# A nanobody against a high mobility group protein D-like target

The target is a high mobility group protein D-like protein from the melanogaster subgroup of fruit flies, and the chain shown may be only one domain of it. Proteins of this family are best known for binding DNA. The binder is a nanobody, a single antibody domain that usually meets its target through three loops, CDR1, CDR2 and CDR3. Residues are numbered sequentially along each chain shown, so the nanobody numbers don't follow an antibody scheme.

Every structure and every binding effect on this page is computed; nothing here has been measured in a laboratory.

Target sequence: MPHCGPRPKKPVNEFLMWINSAGRNYIRAMHPGISPQEVLMKGSEMWGAMVDEEKVVWQEAARTAMADYKKKLEKWNTHKEQSEKTTQTDETVDRSA

Starting nanobody: QVQLVESGGGLVQTGDSLRLSCAASGRTSSLSFMGWFRQAPGKERELVAAIILAVDATYYADFAKGRFTISRDNAKNMLYLRMSSLKPEDTAVYYCAASSGGSNLVRAESWDYWGQGTQVTVSS

The predicted pose of the binder on its target:
């Protein structure tokens, strides 16, 4: 089938995965009224204070998500190339300028 | 606020497969992670596998990679652990766990909710 749906989205890195999954809610609970920029700054400080053993689950989850994204992107590029070849043929006939 | 109930444990032989199930109920929408721990006699609980719910990303301990698969069914509030190529070293009580927060997921102390556990015994 020639349908390639939407381009896959690149996954977030391990820090953003942590802060979007758990860290943001924790920081907001500890600092009511904190701005989104301040949440990211506080989260970066907390993340930087973690040792590698505390980060391992997030690092591995991010690696797995990236690998899955690359597989989906490869399939999407193959279908896009087929669609562009068909469209480019039609456009070449139309675009003789 | 969240109740977790495991099932599917039992006595199996080396090389067998087994699927554990965990039914979650209560205020599950607030959860950030679900996962499986195991505890062998005389040892501390250790993380087997986890799902980060917001992004559906998974983690596996080294001993589980290639043999175990964690998955979930959001519509049924179920978490699964399919274990294959089981070894006597996998003998343990397996616990379903969940949490609404935290960062150090390998530590049992980071997890808020626990099931009662299901025994898996792998014989030679």
């Amino acid at each position: 089938m020639p349908h390639c749906g939407p381009r896959p989205k690149k996954p977030v890195n391990e820090f953003l995965m942590w802060i979007n999954s758990a860290g943001r809610n924790y920081i907001r609970a500890m600092h009511p009224g904190i701005s989104p920029q301040e949440v990211l700054m506080k989260g970066s400080e907390m993340w930087g204070a973690m040792v590698d053993e505390e980060k391992v689950v997030w690092q591995e989850a991010a690696r797995t998500a990236m690998a899955d994204y690359k597989k989906k992107l490869e399939k999407w590029n193959t279908h896009k190339e087929q669609s562009e070849k068909t469209t480019q043929t039609d456009e070449t006939v139309d675009r003789s300028a | 606020q969240v109740q977790l109930v495991e099932s599917g444990g039992g006595l199996v032989q080396t090389g067998d497969s087994l699927r554990l199930s965990c039914a979650a109920s209560g205020r599950t929408s607030s959860l950030s992670f679900m996962g499986w721990f195991r505890q062998a006699p005389g040892k501390e609980r250790e993380l087997v596998a986890a799902i980060i719910l917001a992004v559906d990303a998974t983690y596996y301990a080294d001993f589980a990679k290639g043999r175990f698969t964690i998955s979930r069914d959001n519509a049924k509030n179920m978490l699964y652990l399919r274990m294959s190529s089981l070894k006597p070293e996998d003998t343990a009580v397996y616990y379903c766990a969940a949490s609404s927060g935290g960062s150090n997921l390998v530590r049992a102390e980071s997890w808020d909710y626990w099931g009662q556990g299901t025994q898996v015994t792998v014989s030679s």

The starting design has no settled placement on the target: the model doesn't put it confidently at any one site, so its contacts can't be read residue by residue. It is the first incumbent. Each step below changes one or more nanobody residues in the incumbent, and the changed design takes over only if it is predicted to bind better.

## Step 1: A54G/V106Y

A54G trims a small CDR2 side chain to nothing, and V106Y puts a large aromatic in place of a compact aliphatic residue in CDR3. Affinity of the nanobody for the target following A54G/V106Y is predicted to decrease, with the starting design as reference. The incumbent stays. Neither design has a confident placement, so there are no contacts to explain the drop, and the two changes can't be told apart.

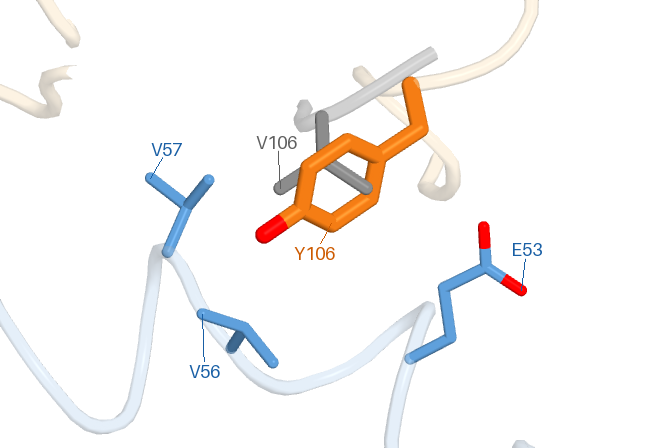
Close-up of V106Y, with the old side chain in gray, the new one in orange and target residues E53, V56 and V57 in blue. These views use one predicted model apiece and draw its polar contacts as dashes; the discussion ignores those that don't recur across predictions.

## Step 2: I52W/S103N

I52W swaps a branched aliphatic residue in CDR2 for the bulkiest aromatic, while S103N lengthens a small polar side chain in CDR3. The complex formed by the target and the nanobody bearing I52W/S103N is likely looser than with the incumbent, which is kept. Again the model settles on no placement before or after, so the cause stays open.

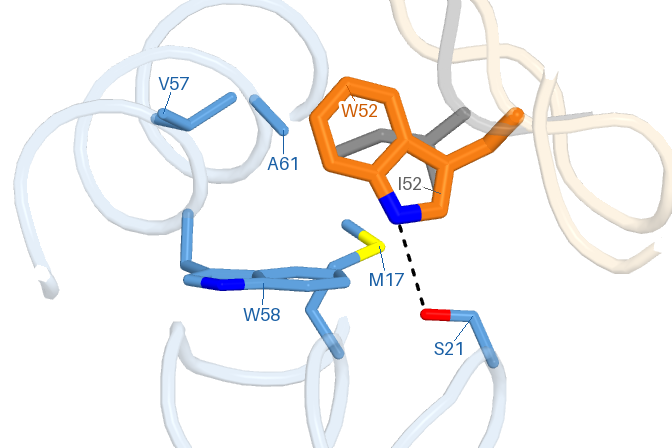
Close-up of I52W, with target residues M17, S21, V57, W58 and A61.

## Step 3: S32R/T58R/Y59W

Two changes add positive charge, S32R in CDR1 and T58R in CDR2. The third, Y59W in CDR2, trades one aromatic for a larger one that lacks the hydroxyl. In the S32R/T58R/Y59W variant, the interaction with the target is predicted to be weakened, and the incumbent stays. With no reliable contacts on either side of the comparison, the result can't be assigned to any of the three.

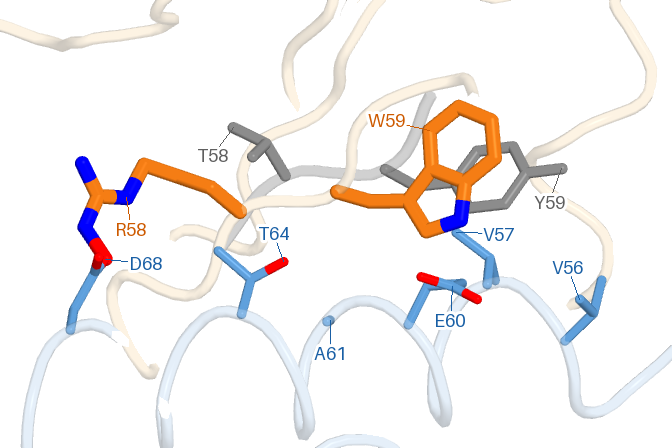
Close-up of Y59W and T58R, with target residues V56, V57, E60, A61, T64 and D68.

## Step 4: V106L/N104S

Both changes are in CDR3: V106L adds a little aliphatic length, and N104S shortens a polar side chain. Affinity of the nanobody for the target following V106L/N104S is predicted to increase, and this design becomes the incumbent. Contacts can now be read. L106 lies against E53, E54 and V57 of the target, and S104 hydrogen-bonds to E54. A plausible reading is that an aliphatic residue suits V57 while a small polar one suits the acidic E54, though the step doesn't separate the two.

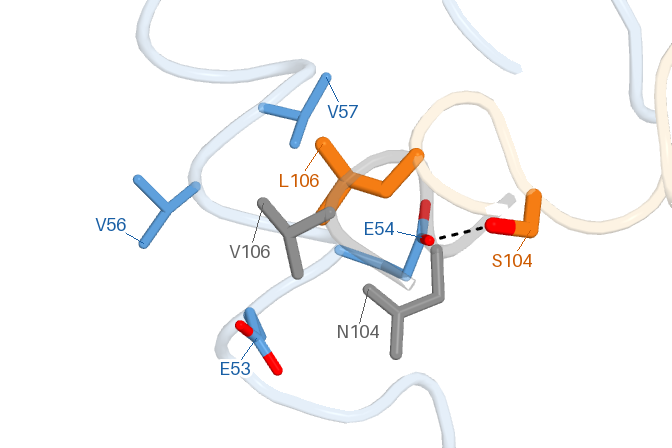
Close-up of V106L and N104S, with target residues E53, E54, V56 and V57.

## Step 5: G101V

G101V gives a bare CDR3 position an aliphatic side chain. The complex formed by the target and the nanobody bearing G101V is likely tighter than with the incumbent, and the change is carried forward. Locally little happens: G101 has only slight contact with A22 and N25 of the target, and V101 has equally slight contact with N25 and Y26. Nearby, the backbone of S103 gains a hydrogen bond to W18. That bond may help, but the contacts explain the gain only in part.

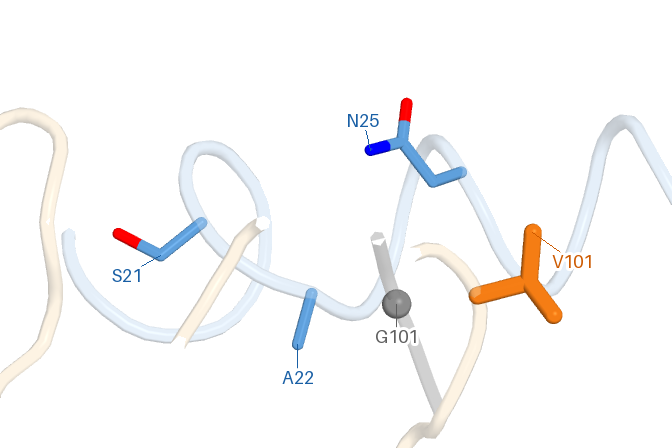
Close-up of G101V, with target residues S21, A22 and N25.

## Step 6: A54T/S104N

A54T adds a small polar side chain in CDR2, and S104N restores the asparagine of the starting design in CDR3. In the A54T/S104N variant, the interaction with the target is predicted to be strongly strengthened, and this is the new incumbent. A54 has no steady contact, whereas T54 lightly touches N20 and S21. N104 rests against E54 but gives up the hydrogen bond S104 made there. Around them, S32 now lies against S21 and A22, and its side chain bonds to the backbone of A22 instead of that of S21; S103 loses W18 and Y26. The small, polar T54 probably suits its polar neighbors, but the step doesn't show how much either change contributes.

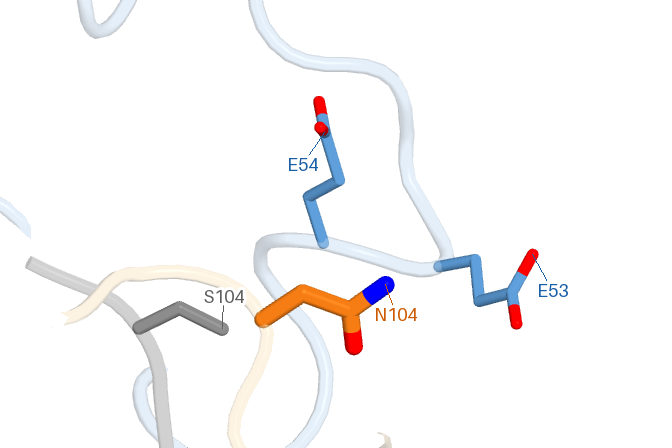
Close-up of S104N, with target residues E53 and E54.

## Step 7: T54H/Y59E/L105F

T54H and Y59E alter CDR2, bringing in an imidazole ring and a negative charge, and L105F puts an aromatic in CDR3. Affinity of the nanobody for the target following T54H/Y59E/L105F is predicted to decrease sharply, and the incumbent stays. In the incumbent, T54 brushes N20 and S21, Y59 lies against V57 and E60, and L105 covers V57 and W58. The variant has no confident placement, so all three contacts go. Bringing the acidic E59 toward the target's own E60 is a likely liability, but the other two changes may share the blame.

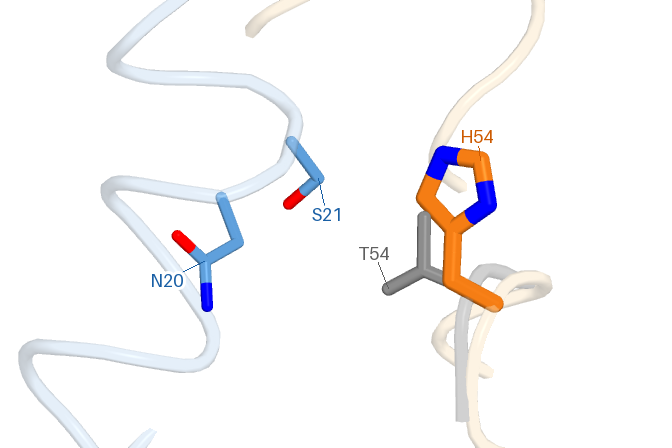
Close-up of T54H, laid onto the earlier design's pose, with target residues N20 and S21.

## Step 8: F33G/A57Q/N104Y

F33G removes an aromatic from CDR1, A57Q lengthens a small CDR2 residue into a polar one, and N104Y puts a large aromatic in CDR3. The complex formed by the target and the nanobody bearing F33G/A57Q/N104Y is likely much looser than with the incumbent, which is retained. Before the changes, F33 rests on A22 and W58, A57 on M17 and A61, and N104 on E54; afterward the model finds no reliable placement. Glycine has no side chain to cover W58, which may be part of the loss, but the three effects can't be separated.

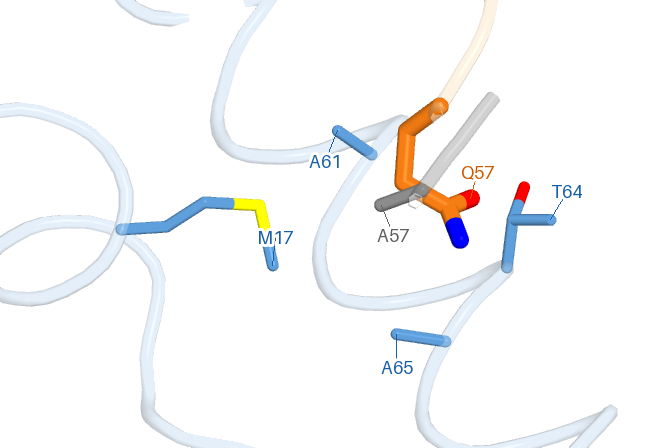
Close-up of A57Q, with target residues M17, A61, T64 and A65.

## Step 9: F33D

F33D replaces the CDR1 aromatic with a small, negatively charged residue. In the F33D variant, the interaction with the target is predicted to be greatly weakened, so the incumbent stays. F33 lies against A22 and W58, while D33 keeps no steady contact. The loss spreads: S32 drops its bond to the backbone of A22, I52 leaves M17 and A57 leaves A61. In this background, a charged side chain probably can't replace the nonpolar surface that the phenylalanine offers.

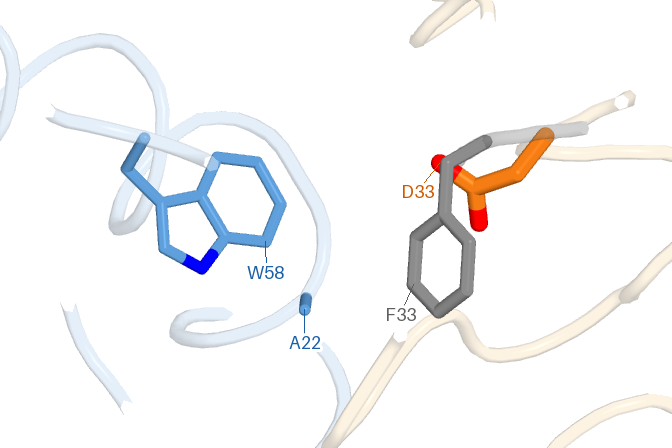
Close-up of F33D, with target residues A22 and W58.

## Step 10: Y59L

Y59L exchanges a CDR2 tyrosine for a leucine, which is nonpolar but has neither ring nor hydroxyl. Affinity of the nanobody for the target following Y59L is predicted to decrease sharply, and the incumbent is unchanged. Y59 spans the aliphatic V57 and the acidic E60, and with L59 the model no longer finds a confident placement. As the only change, it carries the whole loss. Tyrosine's mix of aromatic and polar character probably suits this mixed patch better than a purely aliphatic side chain.

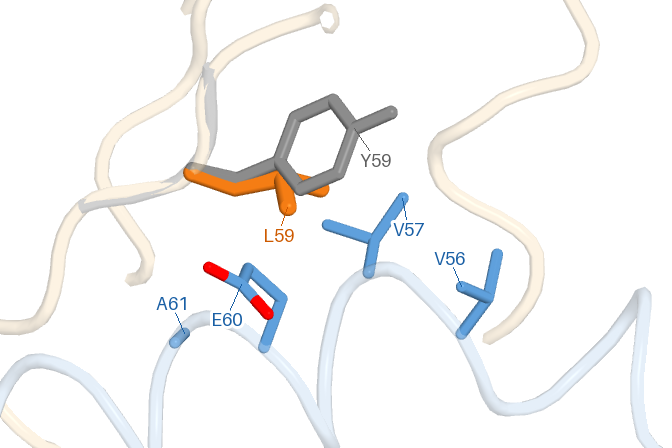
Close-up of Y59L, laid onto the earlier design's pose, with target residues V56, V57, E60 and A61.

## Step 11: F33D/V101G/S103R

F33D returns, now joined by two CDR3 changes: V101G restores the original glycine, and S103R brings in a long, positively charged side chain. The complex formed by the target and the nanobody bearing F33D/V101G/S103R is likely tighter than with the incumbent, and it takes over. D33 and G101 make only slight contacts. S103 leaves M50, and its backbone bond to W58 goes, but R103 forms a salt bridge with E54 and lies along Y26 and M46. N104 also gains a hydrogen bond to E53. On the other side, S32 loses its bonds to A22 and N25, and A57 leaves A61. Since F33D alone is harmful in the same background, V101G and S103R together must more than compensate. Opposite charges at R103 and E54 offer a likely reason, though V101G isn't tested apart.

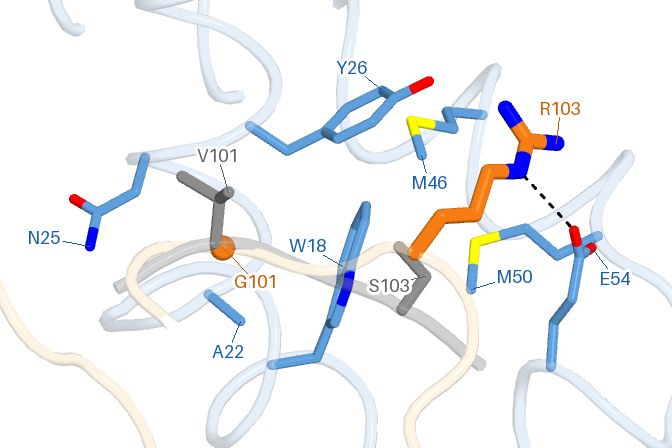
Close-up of S103R and V101G, with target residues W18, A22, N25, Y26, M46, M50 and E54.

## Step 12: I52N/S100N

I52N makes an aliphatic CDR2 position polar, and S100N enlarges a polar CDR3 side chain. In the I52N/S100N variant, the interaction with the target is predicted to be greatly weakened, and the incumbent stays. I52 sits between M17 and W58. N52 keeps W58 and gains a hydrogen bond to S21 but loses M17, and V55 leaves M17 as well, while T54 leaves S21. The backbone bond from position 100 to N25 survives. The new polar bond probably doesn't repay the lost nonpolar contact, although S100N may also contribute.

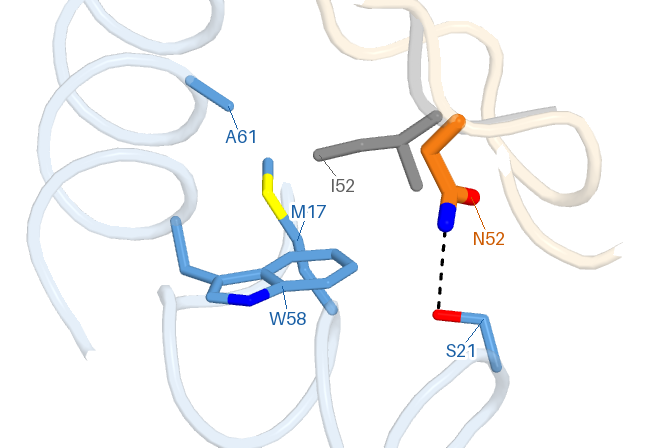
Close-up of I52N, with target residues M17, S21, W58 and A61.

## Step 13: I52Y/G101W/L105D

I52Y puts an aromatic in CDR2; in CDR3, G101W adds great bulk and L105D a negative charge. Affinity of the nanobody for the target following I52Y/G101W/L105D is predicted to decrease sharply, and the incumbent is kept. I52 covers M17 and W58, L105 covers V57 and W58, and G101 makes only slight contact; the variant has no settled placement. A charged aspartate is a poor match for V57 and W58, which may matter here, but no single change can be blamed.

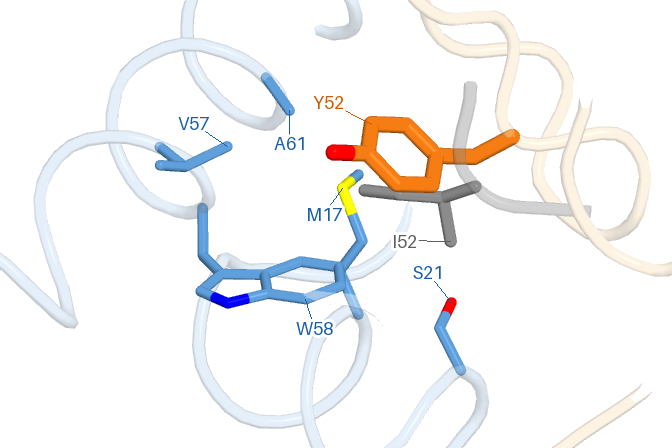
Close-up of I52Y, with target residues M17, S21, V57, W58 and A61.

## Step 14: S32N/Y59V

S32N lengthens a small polar residue in CDR1, and Y59V cuts the CDR2 tyrosine down to a short aliphatic one. The complex formed by the target and the nanobody bearing S32N/Y59V is likely much looser than with the incumbent, which stays. V59 still reaches V57 and E60, and A61 too, but N32 only grazes S21, A22 and N25, where S32 sat firmly on S21 and A22. I52 also leaves M17, and the backbone bond from S100 to N25 disappears. Losing tyrosine's ring and hydroxyl may again be costly, with S32N as a possible partner in the loss.

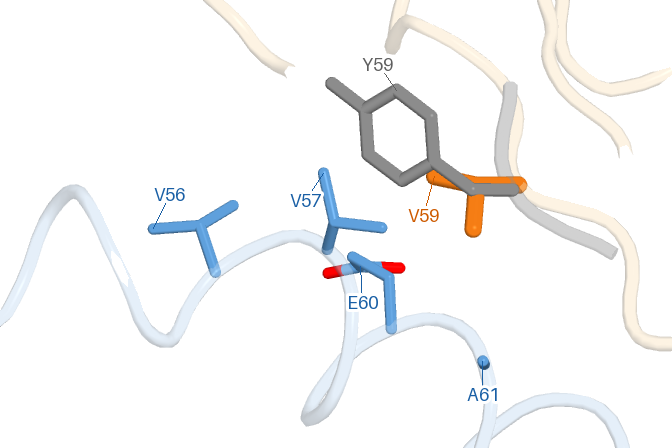
Close-up of Y59V, with target residues V56, V57, E60 and A61.

## Step 15: A57S/R107V

A57S adds a hydroxyl in CDR2, and R107V removes a positive charge from CDR3. In the A57S/R107V variant, the interaction with the target is predicted to be weakened, and the incumbent stays. S57 keeps M17 and adds A61, but V107 has no steady contact where R107 made a salt bridge with E53. N104 also leaves E53, and R103 no longer lies along E54, though it picks up M50 and a backbone bond to W58. The missing charge pair is the likelier cause, without being isolated.

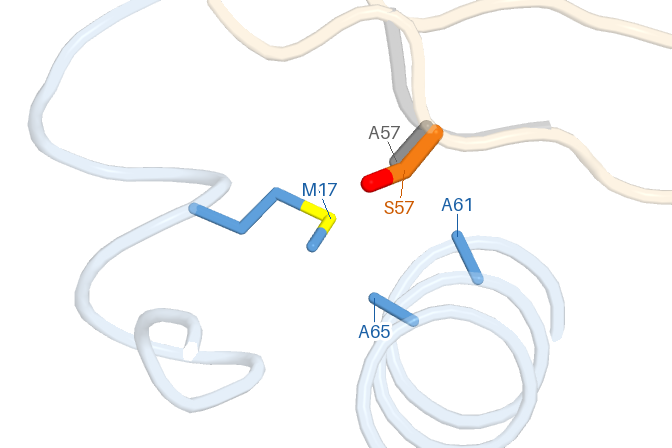
Close-up of A57S, with target residues M17, A61 and A65.

## Step 16: S32Y/S100N/R107K

S32Y places a large aromatic in CDR1, while S100N and R107K are milder CDR3 changes, the latter keeping the positive charge. Affinity of the nanobody for the target following S32Y/S100N/R107K is predicted to decrease sharply, and the incumbent holds. Yet most contacts persist: K107 keeps the salt bridge with E53, and the backbone of N100 still bonds to N25. Y32 moves from S21 and A22 to S21 and N25. These contacts don't account for so large a loss.

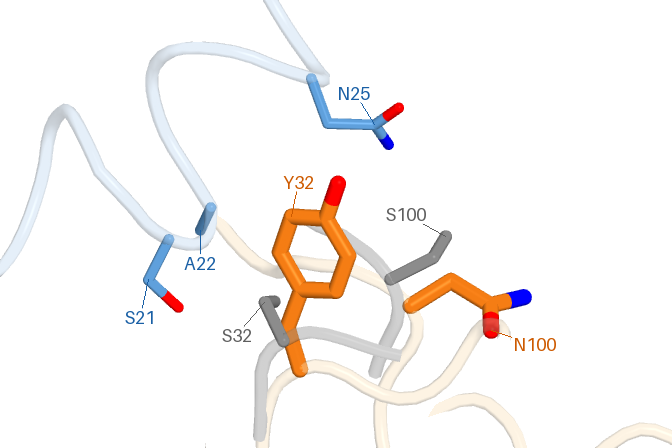
Close-up of S32Y and S100N, with target residues S21, A22 and N25.

## Step 17: G101P/N104L

G101P puts a rigid residue at a CDR3 glycine, and N104L replaces a polar side chain with an aliphatic one. The complex formed by the target and the nanobody bearing G101P/N104L is likely much looser than with the incumbent, which stays. N104 hydrogen-bonds to E53 and lies against E53 and E54; the variant has no confident placement. Leucine's side chain can't hydrogen-bond to an acid, a probable handicap, but the proline may be just as much to blame.

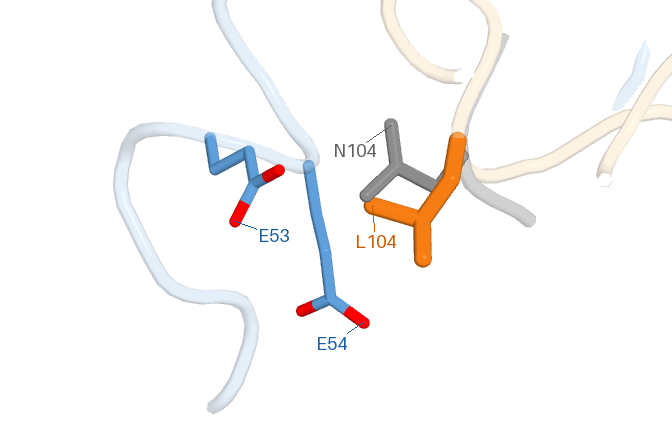
Close-up of N104L, with target residues E53 and E54.

## The final design

The best design overall is the one from step 11. It differs from the start by F33D, A54T, S103R and V106L, is predicted to bind far better, and has a confident modelled interface.

Final nanobody: QVQLVESGGGLVQTGDSLRLSCAASGRTSSLSDMGWFRQAPGKERELVAAIILTVDATYYADFAKGRFTISRDNAKNMLYLRMSSLKPEDTAVYYCAASSGGRNLLRAESWDYWGQGTQVTVSS

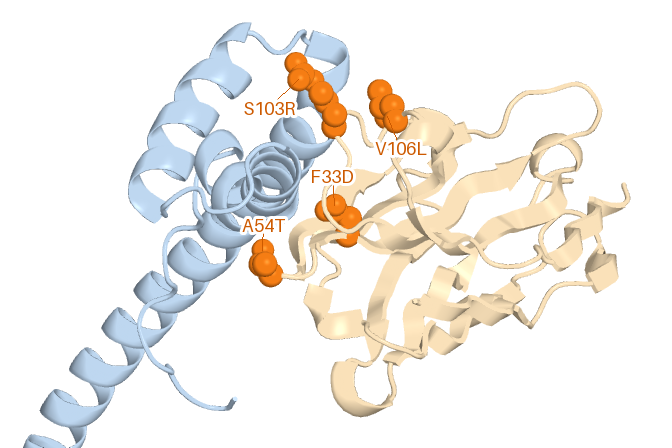
The whole final complex, with the target in pale blue, the nanobody in pale orange and the side chains that differ from the start as orange spheres.

## What this target wants from a binder

The predictions favor a binder that pairs nonpolar contacts with positive charge. The target's site is mostly helical, with nonpolar residues M17, V56, V57 and W58 lying near the acids E53, E54 and E60.

For the nonpolar part, the predictions favor aliphatic side chains: I52 on M17 and W58, V55 on M17, L105 on V57 and W58, and L106 on V56 and V57. Polar, charged or aromatic replacements at 52 and 105 appear only in losing combinations, so the preference is consistent but not isolated. A57 is best kept small, with the same doubt.

For the acids, the predictions favor R103 facing E54, R107 facing E53 and the framework residue K65 facing E60, with the polar N104 beside E53 and E54. Lysine at 107 keeps the salt bridge, but its combination still loses, so a retained charge pair is no guarantee.

Y59 is the clearest position to leave alone. Leucine fails there by itself, and tryptophan, glutamate and valine all sit in losing sets. Near S21 and A22, small polar residues, S32 and T54, look most suitable; larger ones at either position accompany losses.

Two positions depend on their surroundings. F33D is harmful alone yet part of the best design, and position 101 accepts valine in one background and glycine in another, while tryptophan and proline there come only with losses. The advice is to avoid negative charge near E60, bulk at 101 and polar swaps on the nonpolar surface, and to retest a rejected change when its neighbors change.